# Binder variants against the fructose-specific phosphotransferase enzyme IIB component

Target, the bacterial fructose-specific phosphotransferase enzyme IIB component: MENLVLTRIDDRLIHGQVMTAWIKNKKATQVVIVDDLVAEDDYMIEVLEMAIPEEIAIGIFNKEDGVTFFSQGLDEPTILLVKGPEVLNYLVDHGINIEEVDVGGMGAGNDRSVLYKNISTSSEENDQFRALLGKNVNVFIQVMPNNKPVDISSYLK

Starting minibinder: MFFDYLIEKFGLSDSKLRRKVSTIEEITGTDLQGQKKFSPHVEKRLDRAIKFMVERERAANNQ

Modelled complex:
Amino acid sequence: MENLVLTRIDDRLIHGQVMTAWIKNKKATQVVIVDDLVAEDDYMIEVLEMAIPEEIAIGIFNKEDGVTFFSQGLDEPTILLVKGPEVLNYLVDHGINIEEVDVGGMGAGNDRSVLYKNISTSSEENDQFRALLGKNVNVFIQVMPNNKPVDISSYLK
Amino acid sequence: MFFDYLIEKFGLSDSKLRRKVSTIEEITGTDLQGQKKFSPHVEKRLDRAIKFMVERERAANNQ
């Protein structure tokens, strides 16, 4: 969709200078986080709002409010940030036009195995990535803006 | 110093405050404890973040 300059999966959401590098690279003026648990966590909301540069607009929504927000269109360059592919399938299934997804951070964990380098996924998360690919969403792995993007489809089994 | 203000406001020891700030630093990947001053925006957000951590601890102790 117009003005959606980055859609990124990072299970740590905002961590260090990675997000500020992407904000500068994409010339984004807005960051939108869609996560059901974060949207109800007053502590995490304060922490995330502190981590984003003050001049950048920030929105933090559950999935349903995320659909409402994006359905109205975007008036400024926006980064969408989520923890995993399930939220993105939800948005796409509810009519939100997402053409590409940057897989930036998915760490080791329960039920996850290494997909590519430092990106680990579960069997269910791989199914969610296949669903996105089946909806003509381009999914690539890229941690930093200056990294070469790598198609996730090369590593999904 | 702003940390001294938070210590007094919330009735924390220096070590308890610094552990809470460390948790926030790990989430954000930032160095809050190495800063001499904070913007009013960061001060507001940090105050509120510490407030919510303390309130959650007190609620848990009242169970």

Every structure and effect described here comes from a computer model's assessment of the interface, and none is measured.

## Helix 3 and the target's acidic side chains

With aspartate in place of the binder's Phe52, which word fits the variant's binding: stronger or weaker?

Prediction: Much weaker. In the starting design, this helix 3 ring rests against the target's Asp42, Tyr43 and Glu46, whereas the aspartate variant cannot be placed reliably on the target. The mutation probably costs twice, removing a broad packing surface and bringing a negative charge near two others. The starting design remains the current lead.

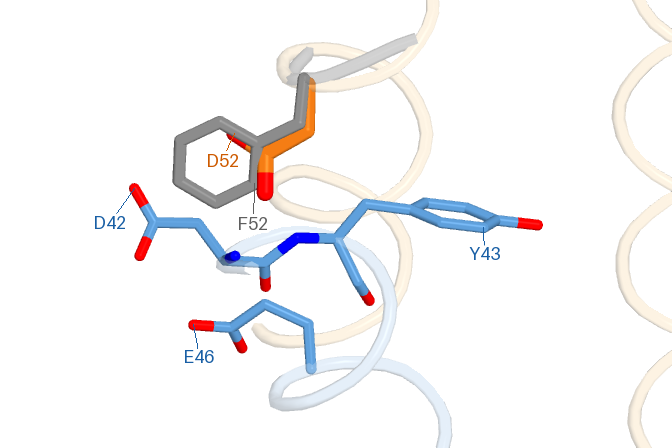
Aspartate (orange) in place of Phe52 (gray), overlaid on the earlier pose, with the target's Asp42, Tyr43 and Glu46 in blue. The close-ups each come from a single predicted structure, whose polar contacts are dashed; the discussion ignores those that don't recur across predictions.

Is binding better with lysine in place of the binder's Arg48, or not?

Prediction: Not better; about unchanged. Arginine lies against the target's Glu46 and forms a salt bridge with it. Lysine keeps the packing and the positive charge but loses the bridge, which suggests that this particular ion pair contributes little. The current lead keeps Arg48.

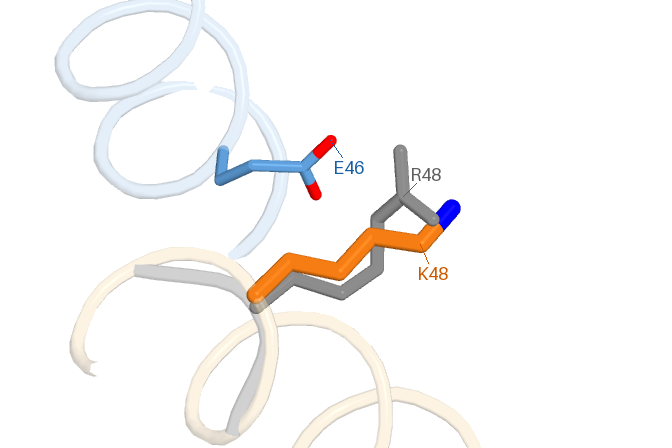
Lysine in place of Arg48, beside the target's Glu46.

## Helix 2 and a loop before it

Does phenylalanine in place of the binder's Ile24 favor or disfavor binding?

Prediction: It strongly disfavors binding. Ile24, on helix 2, nestles against the target's Tyr43 and Val47, and with phenylalanine the model finds no convincing arrangement of the two proteins. Both side chains are hydrophobic, so the likely difficulty is fitting a large, flat ring where a compact, branched group sits.

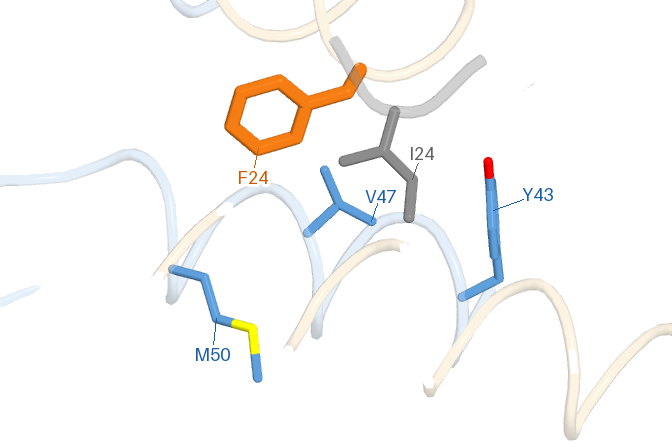
Phenylalanine in place of Ile24, with the target's Tyr43, Val47 and Met50.

Does the variant with isoleucine in place of the binder's Thr28 bind more tightly than the current lead?

Prediction: Yes, far more tightly. Both residues touch the target's Ala51 and share a main-chain hydrogen bond with its Gly16, so no new partner accounts for the gain. Isoleucine keeps threonine's branching next to the backbone while exchanging the hydroxyl for hydrocarbon, which plausibly suits this nonpolar spot. This variant becomes the current lead.

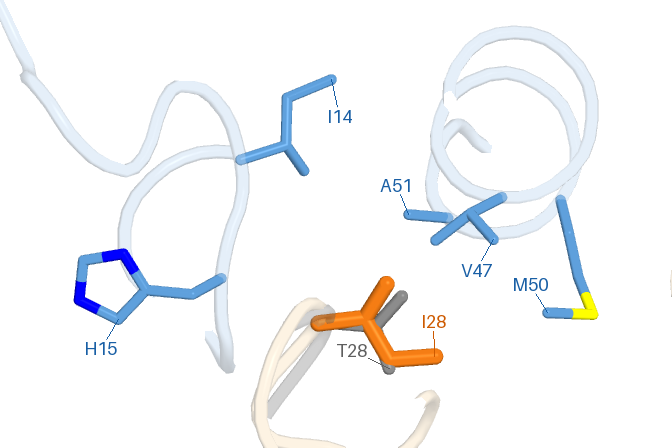
Isoleucine in place of Thr28, among the target's Ile14, His15, Val47, Met50 and Ala51.

With threonine in place of the binder's Ser13, is binding better, worse or the same?

Prediction: Much worse. Ser13 lies in a loop and makes no consistent contact with the target, yet the threonine variant has no dependable bound position. The contacts do not explain this result. The added methyl group might disturb the binder's own loop, but that is conjecture.

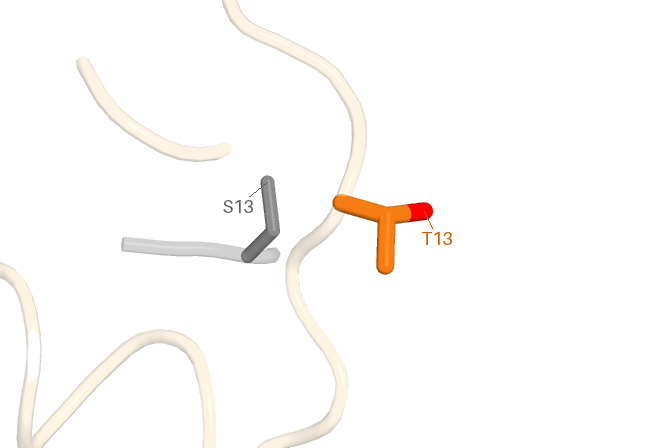
Threonine in place of Ser13, overlaid on the earlier pose, with no target residue near enough to draw.

With leucine in place of the binder's Ile27, is binding tightened or loosened?

Prediction: Greatly loosened, by the look of it. Ile27 fits against the target's Tyr43, Met44 and Val47, and with leucine the docking becomes uncertain. Leucine has the same atoms but branches one carbon farther from the backbone, so this patch appears sensitive to shape as well as hydrophobicity.

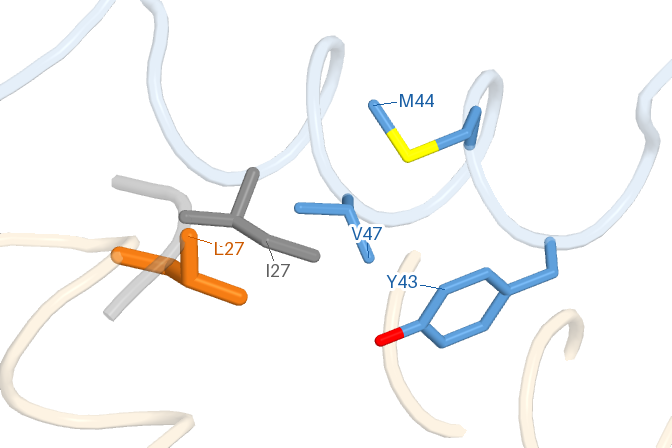
Leucine in place of Ile27, overlaid on the earlier pose, with the target's Tyr43, Met44 and Val47.

Stronger or weaker: which describes binding with tyrosine in place of the binder's Ile28?

Prediction: Far weaker. Isoleucine packs against the target's Ala51 while its backbone bonds to Gly16, but tyrosine yields no trustworthy complex. Where two main chains approach this closely, there may be too little room for an aromatic ring.

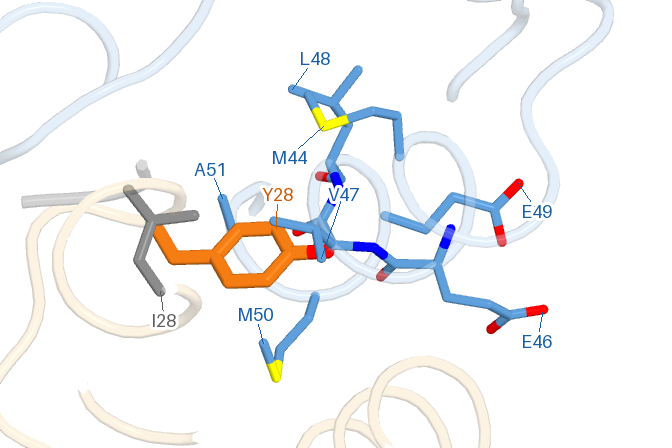
Tyrosine in place of Ile28, overlaid on the earlier pose, with target residues including Val47, Met50 and Ala51.

And with asparagine in place of that same Ile28, is binding better, or not?

Prediction: No, it is much worse. The model no longer settles on a binding mode, leaving the contacts with the target's Gly16 and Ala51 in doubt. Asparagine is modest in size, so its polar amide or different branching is a likelier cause than bulk. Together with threonine and tyrosine, it points to a preference for a compact, nonpolar side chain, and Ile28 stays.

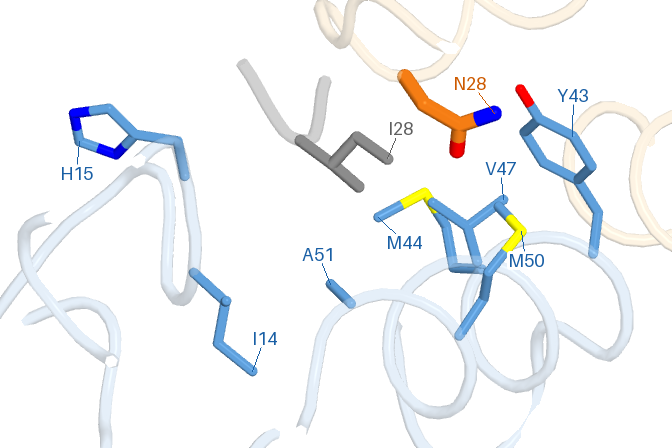
Asparagine in place of Ile28, overlaid on the earlier pose, with target residues including Ile14, His15, Val47 and Ala51.

## Around the target's Tyr43 and Val47

Is binding favored or disfavored by tyrosine in place of the binder's Ile27?

Prediction: Heavily disfavored. Isoleucine's packing against the target's Tyr43, Met44 and Val47 gives way to an unresolved interface. One might hope for two tyrosine rings to stack, but a site that rejects even leucine probably cannot accommodate this longer, more rigid group.

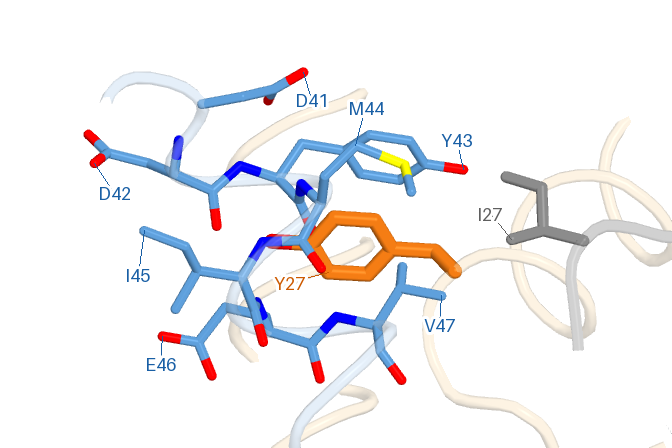
Tyrosine in place of Ile27, overlaid on the earlier pose, with the target's Asp41 through Val47.

With tyrosine in place of Ala49 on helix 3, does the binder hold the target more tightly than the current lead does?

Prediction: No, far less tightly. Alanine's methyl group meets the target's Tyr43, and the variant has no well-defined fit. If so short a side chain already reaches the target, the two helices are presumably close, and a bulky ring could force them apart.

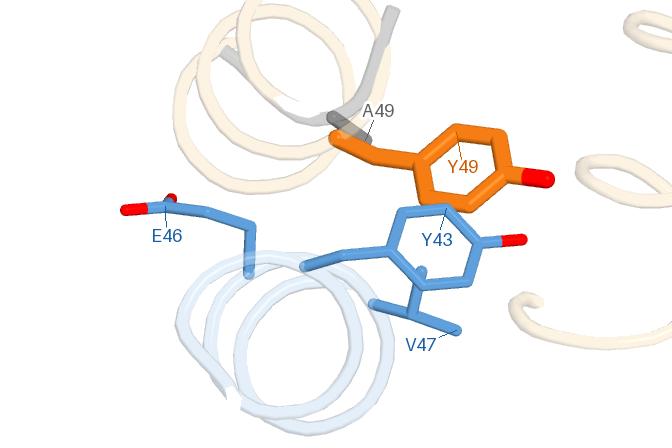
Tyrosine in place of Ala49, overlaid on the earlier pose, with the target's Tyr43, Glu46 and Val47.

Is the variant with leucine in place of the binder's Ile24 better, worse or the same as the current lead?

Prediction: Far worse. Isoleucine contacts the target's Tyr43 and Val47, while leucine leaves the binder's placement unsure. Size could explain the phenylalanine result at this position, but it cannot explain this one. A need for isoleucine's particular shape would fit both.

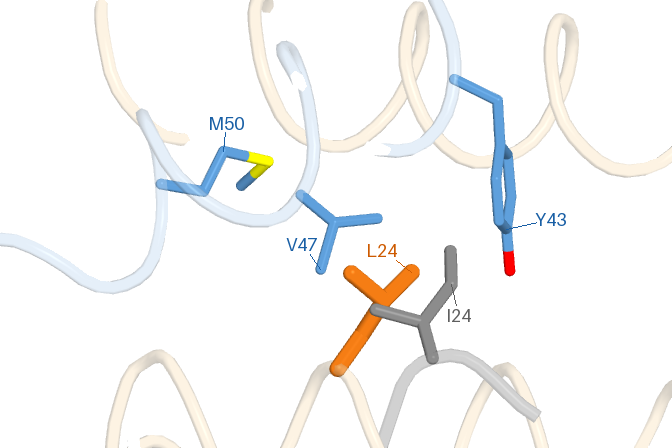
Leucine in place of Ile24, with the target's Tyr43, Val47 and Met50.

Does lysine in place of the binder's Ile24 tighten binding or loosen it?

Prediction: It appears to loosen it sharply. No credible complex emerges to replace the packing against the target's Tyr43 and Val47. Lysine lacks isoleucine's branched shape, and its charged tip would probably have to shed water to enter this hydrophobic patch. The current lead keeps Ile24.

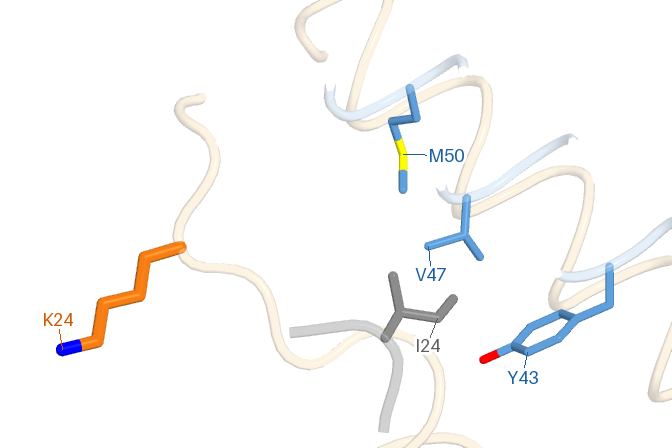
Lysine in place of Ile24, overlaid on the earlier pose, with the target's Tyr43, Val47 and Met50.

## The target's Arg12 loop and neighboring helix

Is binding stronger or weaker with alanine in place of the binder's Glu26?

Prediction: Weaker. This helix 2 residue forms a hydrogen bond to the target's Arg12 through its backbone, and alanine preserves it, so the direct contacts do not account for the loss. Glutamate may offer a longer-range attraction to the arginine or help stabilize the binder itself. Glu26 is retained.

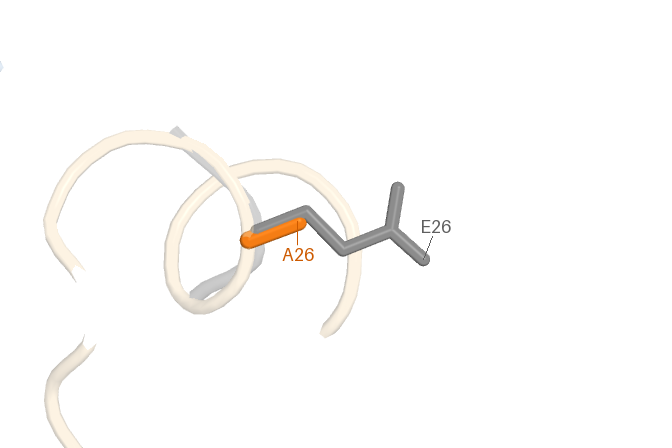
Alanine in place of Glu26, with no target residue close enough to show.

Does binding improve with glutamate in place of the binder's Arg48, or not?

Prediction: No, it gets much worse. Arginine pairs with the target's Glu46, whereas the glutamate variant cannot be docked with any assurance. Since lysine gives up the salt bridge at little cost, repulsion between neighboring negative charges is a better explanation than the missing bridge.

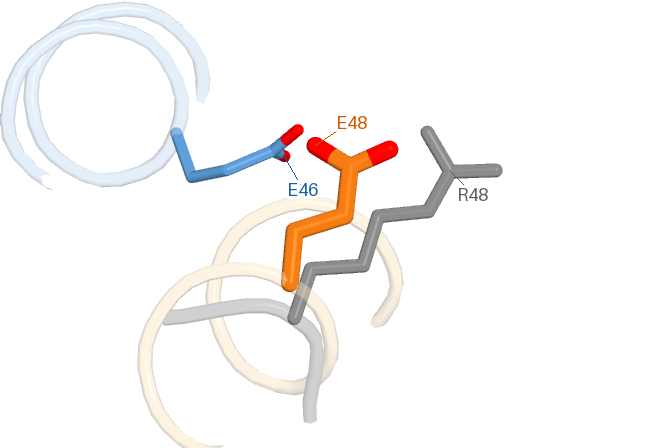
Glutamate in place of Arg48, overlaid on the earlier pose, beside the target's Glu46.

What about serine in place of the binder's Ile27: does it favor binding or disfavor it?

Prediction: It disfavors binding severely. The model loses its clear picture of the complex, probably because a small, polar serine cannot cover the target's Tyr43, Met44 and Val47 as isoleucine does. A smaller residue, a larger one and an isomer all fare badly here, suggesting a closely matched fit for Ile27.

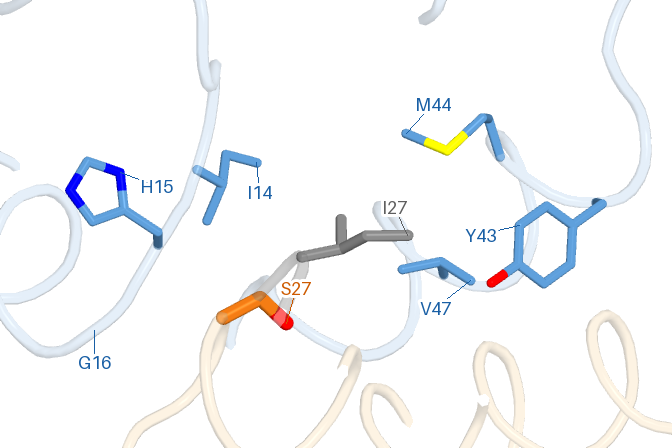
Serine in place of Ile27, overlaid on the earlier pose, with target residues including His15, Tyr43, Met44 and Val47.

## Along the target's helix from Tyr43 to Met50

Does leucine in place of the binder's Arg45 give tighter binding than the current lead has?

Prediction: No, much looser. From helix 3, Arg45 forms salt bridges with the target's Glu46 and Glu49 and lies along Glu49 and Met50. With leucine, no reliable interface is found. Leucine could in principle suit the methionine, but it offers the glutamates no polar partner, which may be the decisive loss.

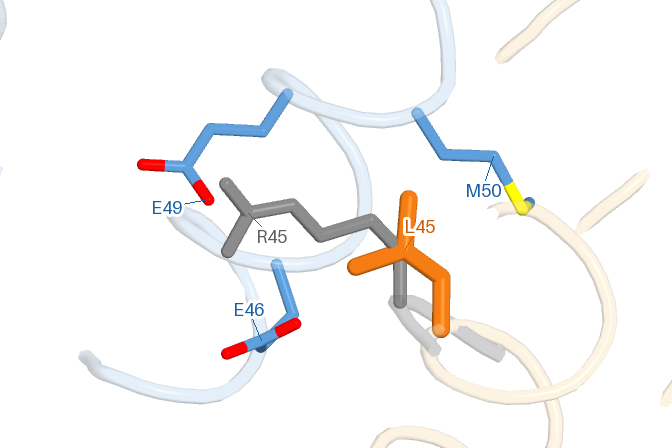
Leucine in place of Arg45, with the target's Glu46, Glu49 and Met50.

Better, worse or the same: how does the variant with glutamate in place of the binder's Thr23 compare with the current lead?

Prediction: Better. Either residue at this helix 2 position only grazes the target's Tyr43. One turn away, however, the backbone of the binder's Ile27 gains a hydrogen bond to the target's His15. The benefit may be indirect, perhaps because glutamate suits a helix better than threonine does and subtly changes how this one sits. The variant carrying Glu23 and Ile28 becomes the current lead.

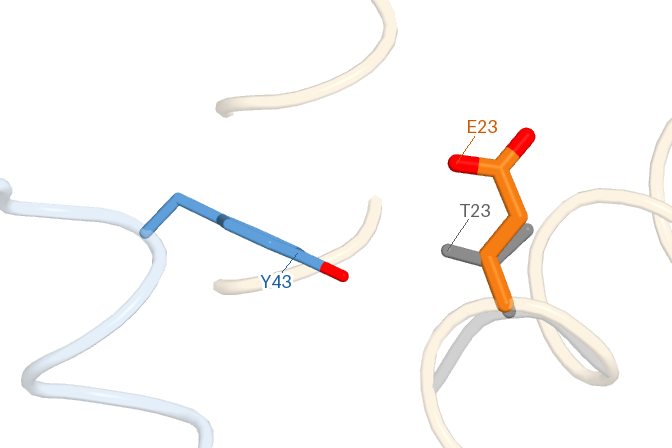
Glutamate in place of Thr23, near the target's Tyr43.

With tyrosine in place of the binder's new Glu23, is binding tightened or loosened?

Prediction: Loosened a great deal, it seems. Tyrosine, like glutamate, merely brushes the target's Tyr43, so the contacts leave the difference unexplained. The ring finds no substantial new packing and may forfeit whatever glutamate's charge or helical preference provides. Glu23 stays.

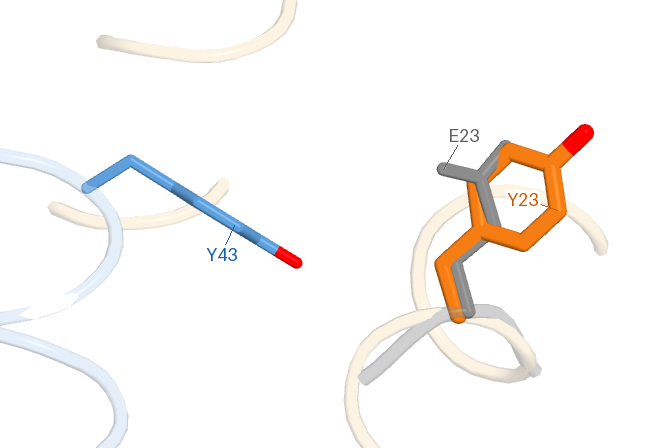
Tyrosine in place of Glu23, near the target's Tyr43.

Which word fits binding with histidine in place of the binder's Arg45: stronger or weaker?

Prediction: Stronger. Histidine trades arginine's salt bridges for a hydrogen bond to the target's Glu46 and still lies against Glu49 and Met50. Elsewhere, the binder's His41 gains a hydrogen bond to the backbone of the target's Ile52, while the binder's Arg48 loses its salt bridge to Glu46. Taken with the leucine result, this suggests that position 45 needs packing plus a polar partner for Glu46, and can do without a salt bridge. His45 is carried forward.

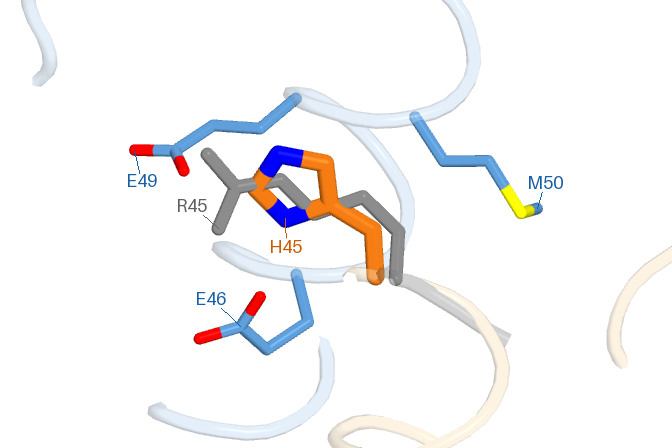
Histidine in place of Arg45, with the target's Glu46, Glu49 and Met50.

## The whole interface

The best design overall has glutamate in place of Thr23, isoleucine in place of Thr28 and histidine in place of Arg45. It is predicted to bind far better than the starting design, and its interface is modelled with confidence.

Final sequence: MFFDYLIEKFGLSDSKLRRKVSEIEEIIGTDLQGQKKFSPHVEKHLDRAIKFMVERERAANNQ

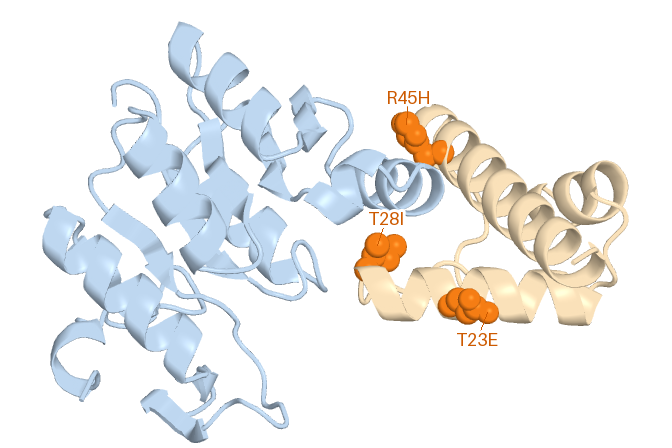
The final complex, with the target in pale blue, the binder in pale orange and the side chains that differ from the start as orange spheres.

What, then, does this target want from a binder? The predictions favor a closely fitted hydrophobic center, with isoleucines at binder positions 24, 27 and 28 covering the target's Tyr43, Met44, Val47 and Ala51. Aromatic and polar replacements fare poorly at all three, as does leucine at 24 and 27. The target's Gly16 takes a backbone hydrogen bond from Ile28 and also touches the binder's Thr30.

On helix 3, the predictions favor a small alanine over tyrosine at 49, and a phenylalanine ring over aspartate at 52, both against the target's Tyr43. Facing the target's Glu46 and Glu49, they favor a residue at 45 that can both pack and form a hydrogen bond, with histidine the best of those tried, and a positive residue at 48. The binder's Val42 and Leu46 meet the target's Met50, its Met53 meets Tyr43, its His41 bonds to the target's backbone, and its Arg56 pairs with Asp41, although no variant tests these positions.

The predictions argue against acidic side chains at 48 or 52 and against a purely hydrocarbon one at 45. They also favor keeping the binder's Ser13, Glu23 and Glu26, whose side chains make little or no contact with the target but whose replacement still weakens modelled binding.